# Redesigning a Minibinder Against a Bacterial Sugar-Phosphate Phosphatase

## The target and its site

The target is the bacterial enzyme 3-deoxy-D-manno-octulosonate 8-phosphate phosphatase, of the YrbI family. It helps make a sugar used in the outer-membrane lipopolysaccharide of many Gram-negative bacteria. The binder is a minibinder of 70 residues. Every structure and outcome below is computed, not measured, so whether any of these designs really binds is unknown.

Target sequence: MKQIDMILTDIDGVWTDGGLYFSQTEESMKRFSVYDGWGIRYCRNLNIPVGIITAEDLPMASLIGKKFKTPYIFTAVSDKLETGKTLAEQLNISMERVAYIGDDLNDLPLLRAVGFSGCPTNAPIWVKREVDYVCQTQGGYGAFREFVEHILQDRKDFQHLIEIYAQKGRYVQ

Starting design: MRYSVLARRSGGRATVFLRRRDPETGTTIIRQITEPVPTAGRDKKYEIELPAGISLERAIELAREVAREL

Co-folded model of the target and the binder:
Amino acid sequence: MKQIDMILTDIDGVWTDGGLYFSQTEESMKRFSVYDGWGIRYCRNLNIPVGIITAEDLPMASLIGKKFKTPYIFTAVSDKLETGKTLAEQLNISMERVAYIGDDLNDLPLLRAVGFSGCPTNAPIWVKREVDYVCQTQGGYGAFREFVEHILQDRKDFQHLIEIYAQKGRYVQ
Amino acid sequence: MRYSVLARRSGGRATVFLRRRDPETGTTIIRQITEPVPTAGRDKKYEIELPAGISLERAIELAREVAREL
Repeated sequence: MKQIDMILTDIDGVWTDGGLYFSQTEESMKRFSVYDGWGIRYCRNLNIPVGIITAEDLPMASLIGKKFKTPYIFTAVSDKLETGKTLAEQLNISMERVAYIGDDLNDLPLLRAVGFSGCPTNAPIWVKREVDYVCQTQGGYGAFREFVEHILQDRKDFQHLIEIYAQKGRYVQ
Repeated sequence: MRYSVLARRSGGRATVFLRRRDPETGTTIIRQITEPVPTAGRDKKYEIELPAGISLERAIELAREVAREL
């Protein structure tokens, strides 16, 4: 696998199951899985920048940043490809070394442009046919974590990181 | 809390973002202000730091003014 230096991700349909939750007084809620927080934790410990790209205005962006410590969050995005290129250029990272996980048709331009692409198992067939990796996990249940682990699995520094976490778990017990 | 405006003309397209960095978490939140639009101008990018304490609505207005000049 090509070495990946940055990971980009959609949020709705990837970090969530795509569910929309409306009320008369609140516009929406989102349900996130703690499993995807591990994907961010891996990347942070290995100095791999992660960017969330969403078409939504995303009022909760600050809460997501606080909870998961996501380095970059792009909101109100109308052109995900242009946004992904902008961040890659800012960080001096070739698009060939960028990975992106998305779940729907508006993700296709960016999915086609990155060096490694993926989607959750619940993505439409039109997206699954285009990506390098179809996750076994559905959005909202750890698909982002699976995507990250798949990208990192053969790296020696990642394998060492996993060993360290396994030892800490035994010590805390 | 500080906002800055990121203005970019590249590859024949121009767009403006509003950027904010949370000092407690290090998260950078970047809102797209304008759709990328065709432009004839030369490639150019710059960042303008906005005054401390202005509201989000005021920061968006200032970013849109930058976009009209870009």

The site centres on a target strand, Y72 to T75, whose edge is open to pairing. On one side lies a helix with A61, S62, G65 and K66; on the other, a helical stretch from E82 to Q90 offers both acidic residues (E82, E89) and basic K85. Loops add D57, the stretch K69 to P71, and A76 to D79. In the starting model, the binder's strand 3 runs along the target strand, and its strands 1 and 2 face the E82 to Q90 helix.

Each variant below is built on the incumbent, the best design so far, and compared with it.

## The variants

1. The first variant carries two replacements, I30F in the binder's strand 3 and L56Y in its helix. Predicted binding is stronger, and both are carried forward. I30 already pairs its backbone with the target's I73 and T75 and lies against F74. F30 keeps all of this and adds a backbone H-bond to T75. Position 56 has no steady target contact before or after. The likely gain is a broader aromatic surface against F74, though the pair is not tested separately.

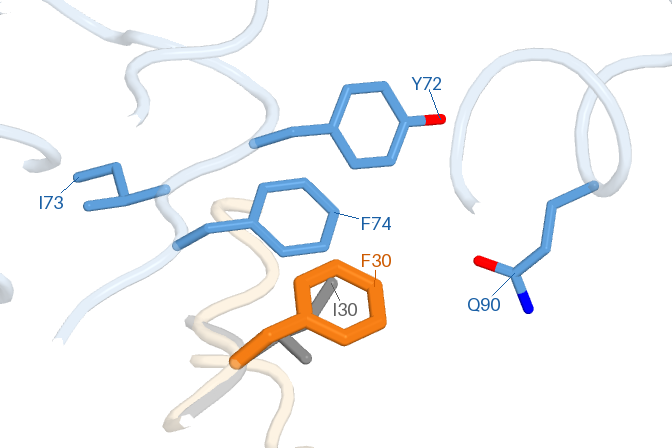
Close-up of I30F, with the old side chain in gray, the new one in orange and the target's Y72, I73, F74 and Q90 in blue. These views use one predicted model apiece and draw its polar contacts as dashes; a bond that most other predictions lack is treated as absent in the text.

2. The next variant combines F17I in strand 2 with Q32L in strand 3. Predicted binding is far weaker, and the incumbent stays. F17 rests against the target's F74 and T83; I17 touches only T86. Q32 pairs its backbone with T75, lies against V77 and H-bonds to S78, whereas L32 loses all of that and rests against E82. A plausible reason is that leucine cannot replace glutamine's polar contacts, but the two effects cannot be divided.

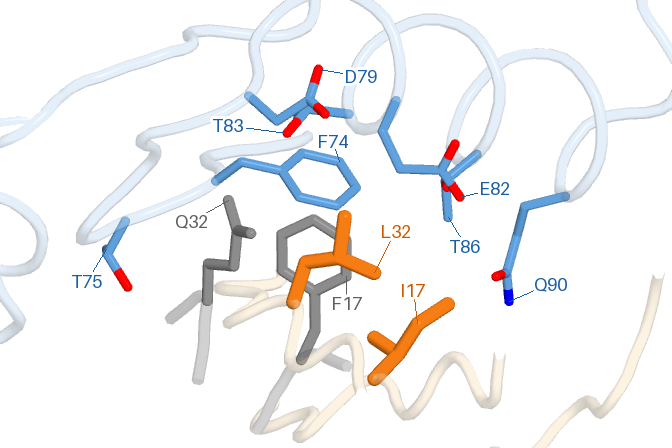
Close-up of Q32L and F17I, with the target's F74, T75, D79, E82, T83, T86 and Q90.

3. Here F17Y in strand 2 joins T27Y in strand 3. Predicted binding is far weaker, so neither is kept. Y17 still lies against the target's F74 and gains an H-bond to T83. T27 sits against G65 and I73, with its side chain H-bonded to the backbone of T70; Y27 shifts to S62, G65, K66 and P71. Tyrosine's bulk may be too much for the space threonine fills, although this variant alone cannot show which replacement does the harm.

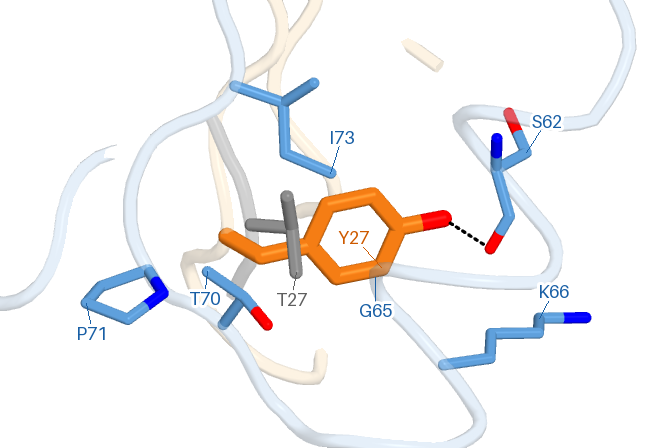
Close-up of T27Y, with the target's S62, G65, K66, T70, P71 and I73.

4. Two strand 3 positions change together: F30V and Q32K. Predicted binding is far weaker, and the incumbent stands. V30 keeps its backbone pairing and its contact with the target's F74 but loses the extra backbone H-bond to T75. K32 keeps the pairing with T75 and an H-bond to S78, but gives up V77 and the backbone of S78. Valine's smaller surface is one likely cost; the share due to lysine is unknown.

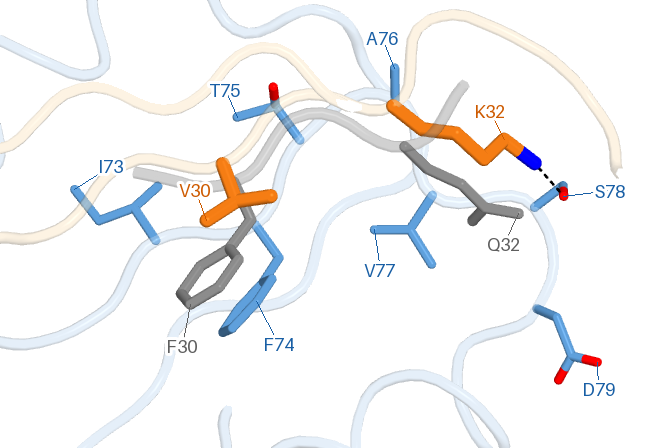
Close-up of Q32K and F30V, with the target's I73, F74, T75, A76, V77, S78 and D79.

5. A single replacement, R20Y, falls in strand 2. Predicted binding is about the same, so the incumbent is retained. R20 makes an H-bond to the target's S62, and Y20 has no steady contact at all. That H-bond therefore seems to contribute little, perhaps because the binder's D22 now makes one to S62 instead.

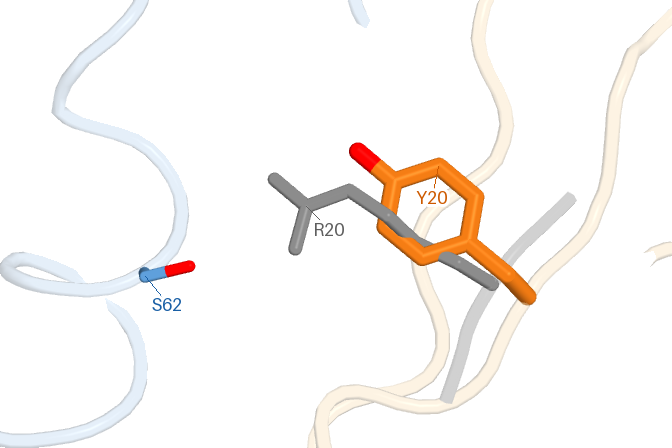
Close-up of R20Y, with the target's S62.

6. K45L is another single replacement, in strand 4. Predicted binding is stronger, and L45 joins the incumbent. K45 only grazes the target's E89, despite their opposite charges, while L45 lies against both E89 and Q90. The inference is that a nonpolar side chain is better used here, resting on the carbon portions of its neighbours, than a lysine that makes no salt bridge.

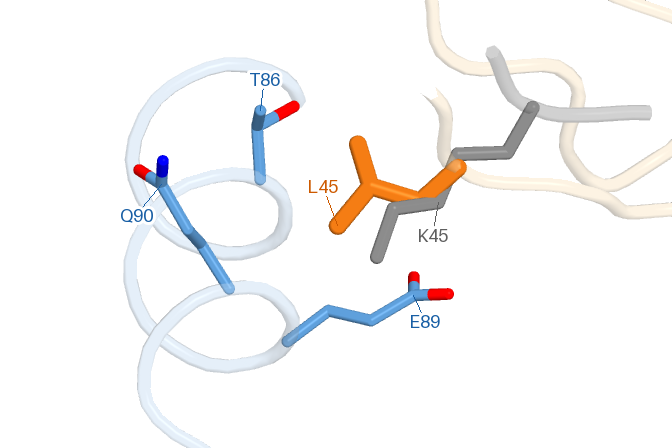
Close-up of K45L, with the target's T86, E89 and Q90.

7. This variant changes three loop residues: T25S, E35Q and G41R. Predicted binding is about the same, and none is adopted. S25 keeps its contact with the target's K66 but loses G65. E35 H-bonds to S78, while Q35 merely brushes it. Position 41 is clear of the target in both forms. The losses are small, which fits the flat result, though opposing effects could also cancel.

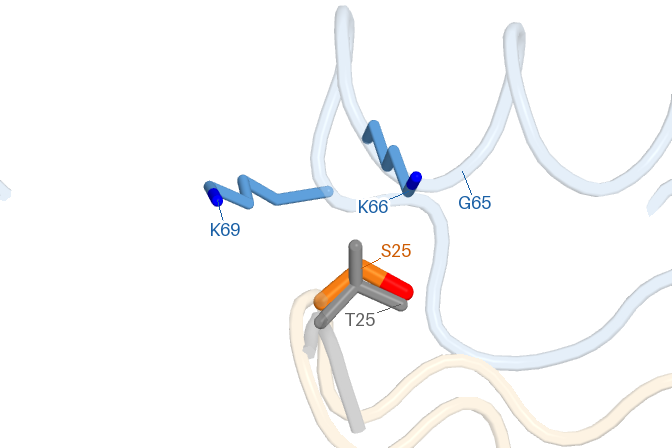
Close-up of T25S, with the target's G65, K66 and K69.

8. Position 20 in strand 2 is revisited with R20I. Predicted binding is weaker, so arginine remains. R20 now only skims the target's S62, and I20 only skims L58. Contacts nearby also shift, including the loss of a salt bridge between the binder's E24 and the target's K66. Such slight direct contacts do not clearly explain the result.

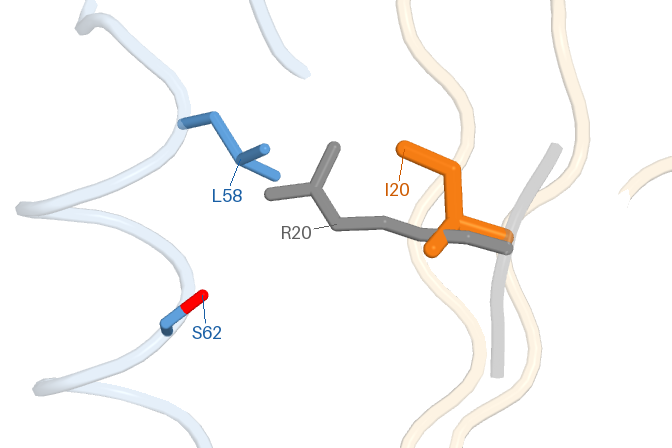
Close-up of R20I, with the target's L58 and S62.

9. R8G in strand 1 is paired with F17I in strand 2. Predicted binding is far weaker, and the incumbent holds. R8 forms salt bridges with the target's E82 and E89 and lies against K85 and T86; F17 rests against F74, T83 and T86. Both new residues are left without steady contact. Glycine has no side chain with which to reach the acidic residues, which probably accounts for part of the loss.

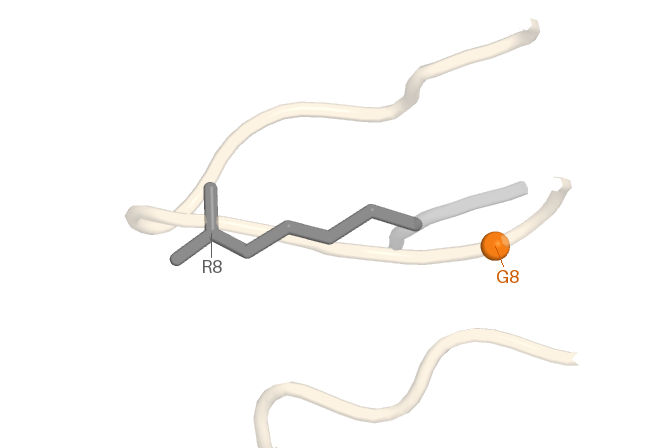
Close-up of R8G, with the old binder laid onto the new pose and no target residue close enough to be drawn.

10. Three replacements arrive together: R8E in strand 1, R20H in strand 2 and R31H in strand 3. Predicted binding is weaker, and all three are dropped. E8 keeps only T86, losing the salt bridges to the target's E82 and E89. H20 loses its faint touch on S62. H31 gives up the salt bridge with D57 but still lies against it and gains an H-bond to T75. Putting a negative charge near two glutamates is the likeliest fault, but it is not isolated.

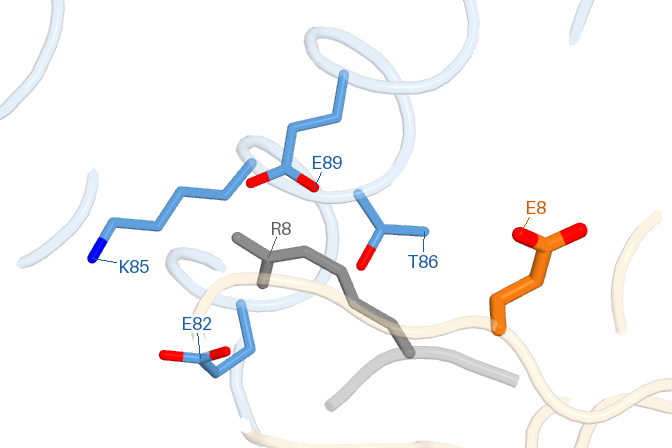
Close-up of R8E, with the target's E82, K85, T86 and E89.

11. The pair R8Y in strand 1 and L45R in strand 4 comes next. Predicted binding is weaker, leaving the incumbent unchanged. Y8 rests on the target's T86 but makes no salt bridge to E82 or E89. R45 just brushes Q90, where L45 lies against both E89 and Q90. Each position loses contact, so the blame may well be shared.

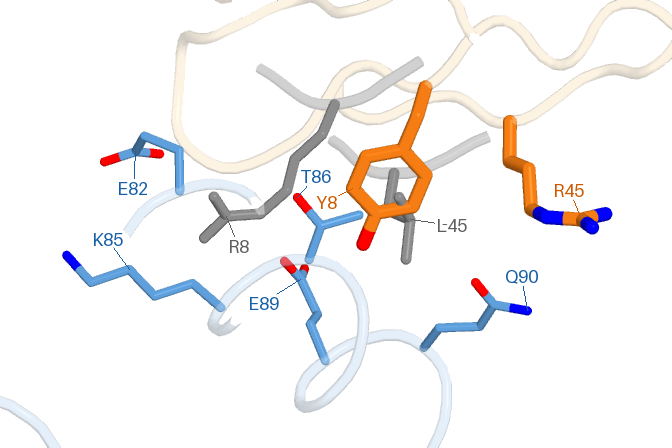
Close-up of R8Y and L45R, with the target's E82, K85, T86, E89 and Q90.

12. E35L, alone, changes a loop residue. Predicted binding is about the same, and E35 is kept. The glutamate's H-bond to the target's S78 disappears, and L35 has no steady contact. As nothing else is replaced, that H-bond appears to matter little to the prediction.

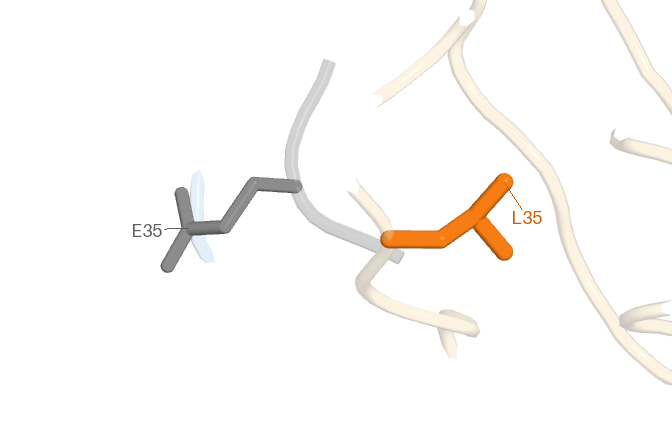
Close-up of E35L, with the old binder laid onto the new pose and no target residue close enough to be drawn.

13. D22Y in strand 2 is combined with F30D and Q32E in strand 3. Predicted binding is far weaker, and the incumbent stays. The model does not place this variant reliably on the target, so its new contacts cannot be read. What is at stake is clear: F30's contact with the target's F74, and Q32's with T75, V77 and S78. A charged aspartate is a poor substitute for an aromatic ring against F74, which may be one cause among the three.

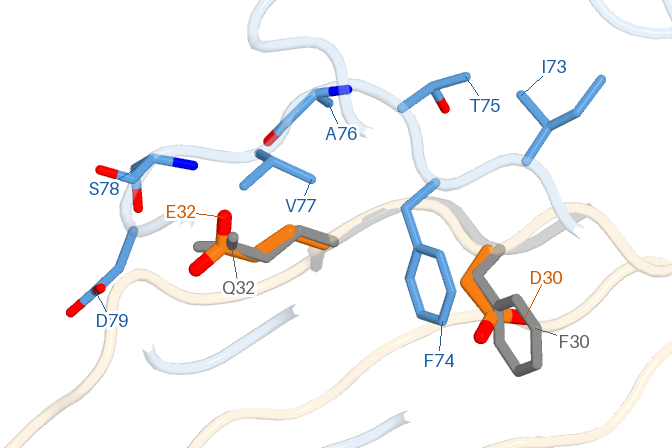
Close-up of Q32E and F30D, with the variant laid onto the earlier design's pose and the target's I73, F74, T75, A76, V77, S78 and D79.

14. Three replacements are made at once: R8H in strand 1, F17Y in strand 2 and T25S in a loop. Predicted binding is stronger, and all three are carried forward. H8 gives up the salt bridges to the target's E82 and E89 but H-bonds to T86 and E89 and lies against both. Y17 stays against F74 and T86 and adds an H-bond to T83. S25 only grazes G65 and K66. The new polar contacts probably help, though credit cannot be assigned within the trio.

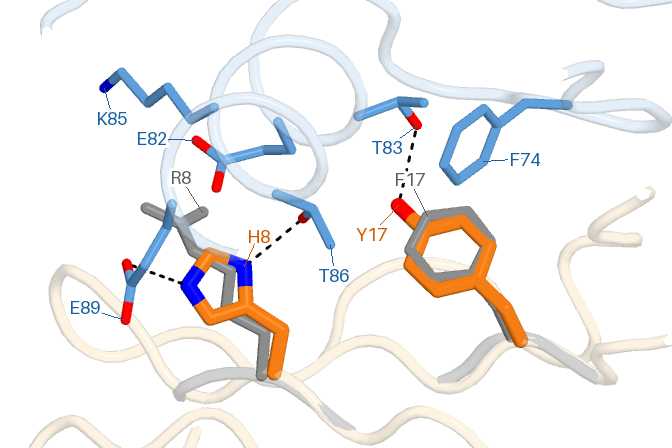
Close-up of R8H and F17Y, with the target's F74, E82, T83, K85, T86 and E89.

15. S10A is a lone replacement in strand 1. Predicted binding is about the same, so serine stays. S10 scarcely meets the target's E82, and A10 has no steady contact. Removing one hydroxyl from such a marginal position costs little, as might be expected.

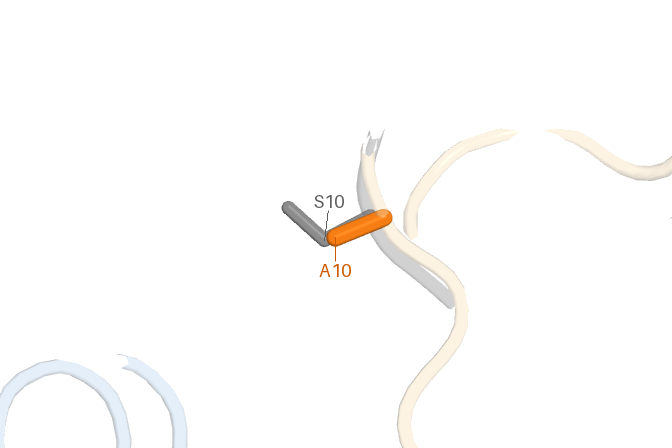
Close-up of S10A, with no target residue close enough to be drawn.

16. Y17F in strand 2 and F30I in strand 3 are replaced together, each restoring the starting design's residue. Predicted binding is weaker, and neither is accepted. F17 lies against the target's F74, T83 and T86 but lacks tyrosine's H-bond to T83. I30 keeps its pairing and its contact with F74, yet loses the extra backbone H-bond to T75. Less polar contact at one position and less aromatic surface at the other both fit the result.

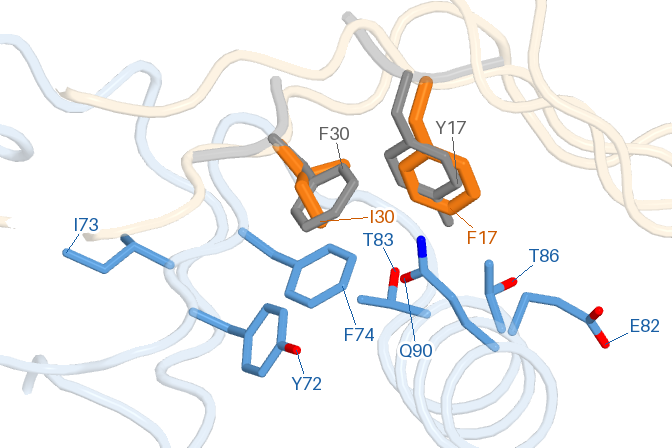
Close-up of F30I and Y17F, with the target's Y72, I73, F74, E82, T83, T86 and Q90.

17. This variant has E24R in a loop, Q32N in strand 3 and E47I in strand 4. Predicted binding is far weaker, and the incumbent remains. R24 brings a positive charge close to the target's K66. N32 keeps the pairing with T75, the contact with V77 and the H-bond to the backbone of S78, but loses the one to the S78 side chain. Position 47 touches nothing steadily. Repulsion between R24 and K66 is a reasonable suspect, though not a proven one.

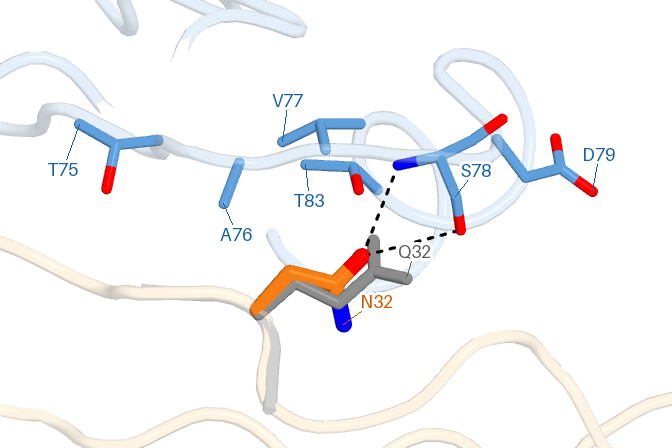
Close-up of Q32N, with the target's T75, A76, V77, S78, D79 and T83.

18. L45V is a single replacement in strand 4. Predicted binding is weaker, and leucine is kept. L45 lies against the target's E89 and Q90; V45 has no steady contact with either. The simplest inference is that valine, being shorter, does not reach them.

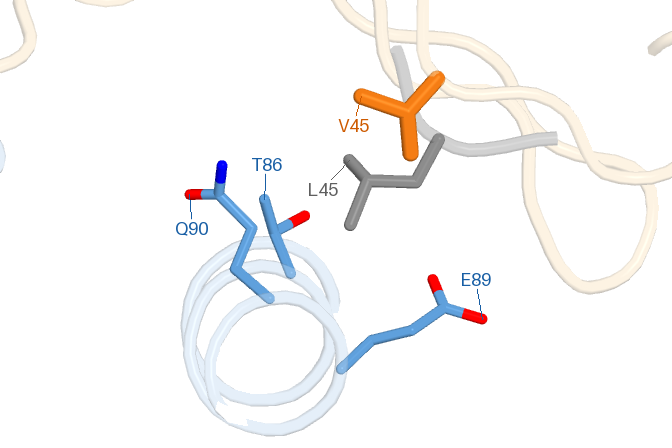
Close-up of L45V, with the target's T86, E89 and Q90.

## The overall best design

The best design is the incumbent set by variant 14. It differs from the start by R8H, F17Y, T25S, I30F, K45L and L56Y. Its predicted binding is far stronger than the starting design's, and its interface is modelled with confidence.

Final design: MRYSVLAHRSGGRATVYLRRRDPESGTTIFRQITEPVPTAGRDKLYEIELPAGISYERAIELAREVAREL

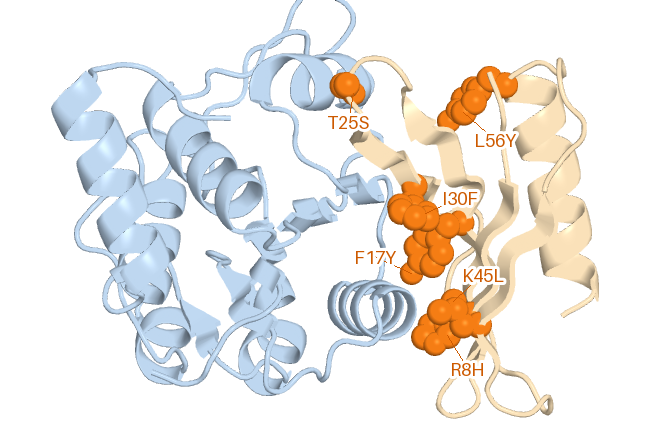
The whole final complex, with the target in pale blue, the binder in pale orange and the side chains that differ from the start as orange spheres.

## What this target wants from a binder

The predictions favor a binder strand that pairs with the target's exposed strand, as T28, F30 and Q32 do with P71, I73 and T75. Position 30 calls for a large aromatic side chain against F74; isoleucine, valine and aspartate all appear in weaker variants, though always with other replacements. Position 32 favors glutamine, which serves V77 and S78. Leucine, lysine, glutamate and asparagine there all accompany far weaker predictions, again never alone.

Facing the E82 to Q90 helix, position 45 has the clearest lesson: leucine is predicted to be better than lysine or valine, each tested singly. Position 17 favors an aromatic residue, with tyrosine adding an H-bond to T83; isoleucine occurs only in far weaker variants. Position 8 favors a side chain that can engage E89, such as histidine or, earlier, arginine. Glycine, glutamate and tyrosine fare worse there, but in company.

Small, polar T27 is best left alone: T27Y fails beside F17Y, a replacement that later sits in a stronger variant. R31 is worth keeping for its salt bridge with D57, although its loss is never isolated. Positions 10 and 35 tolerate change, while position 20 accepts tyrosine but not isoleucine. Above all, the predictions advise against acidic residues near E82 and E89, positive charge crowding K66, and the loss of polar contacts around S78 at position 32.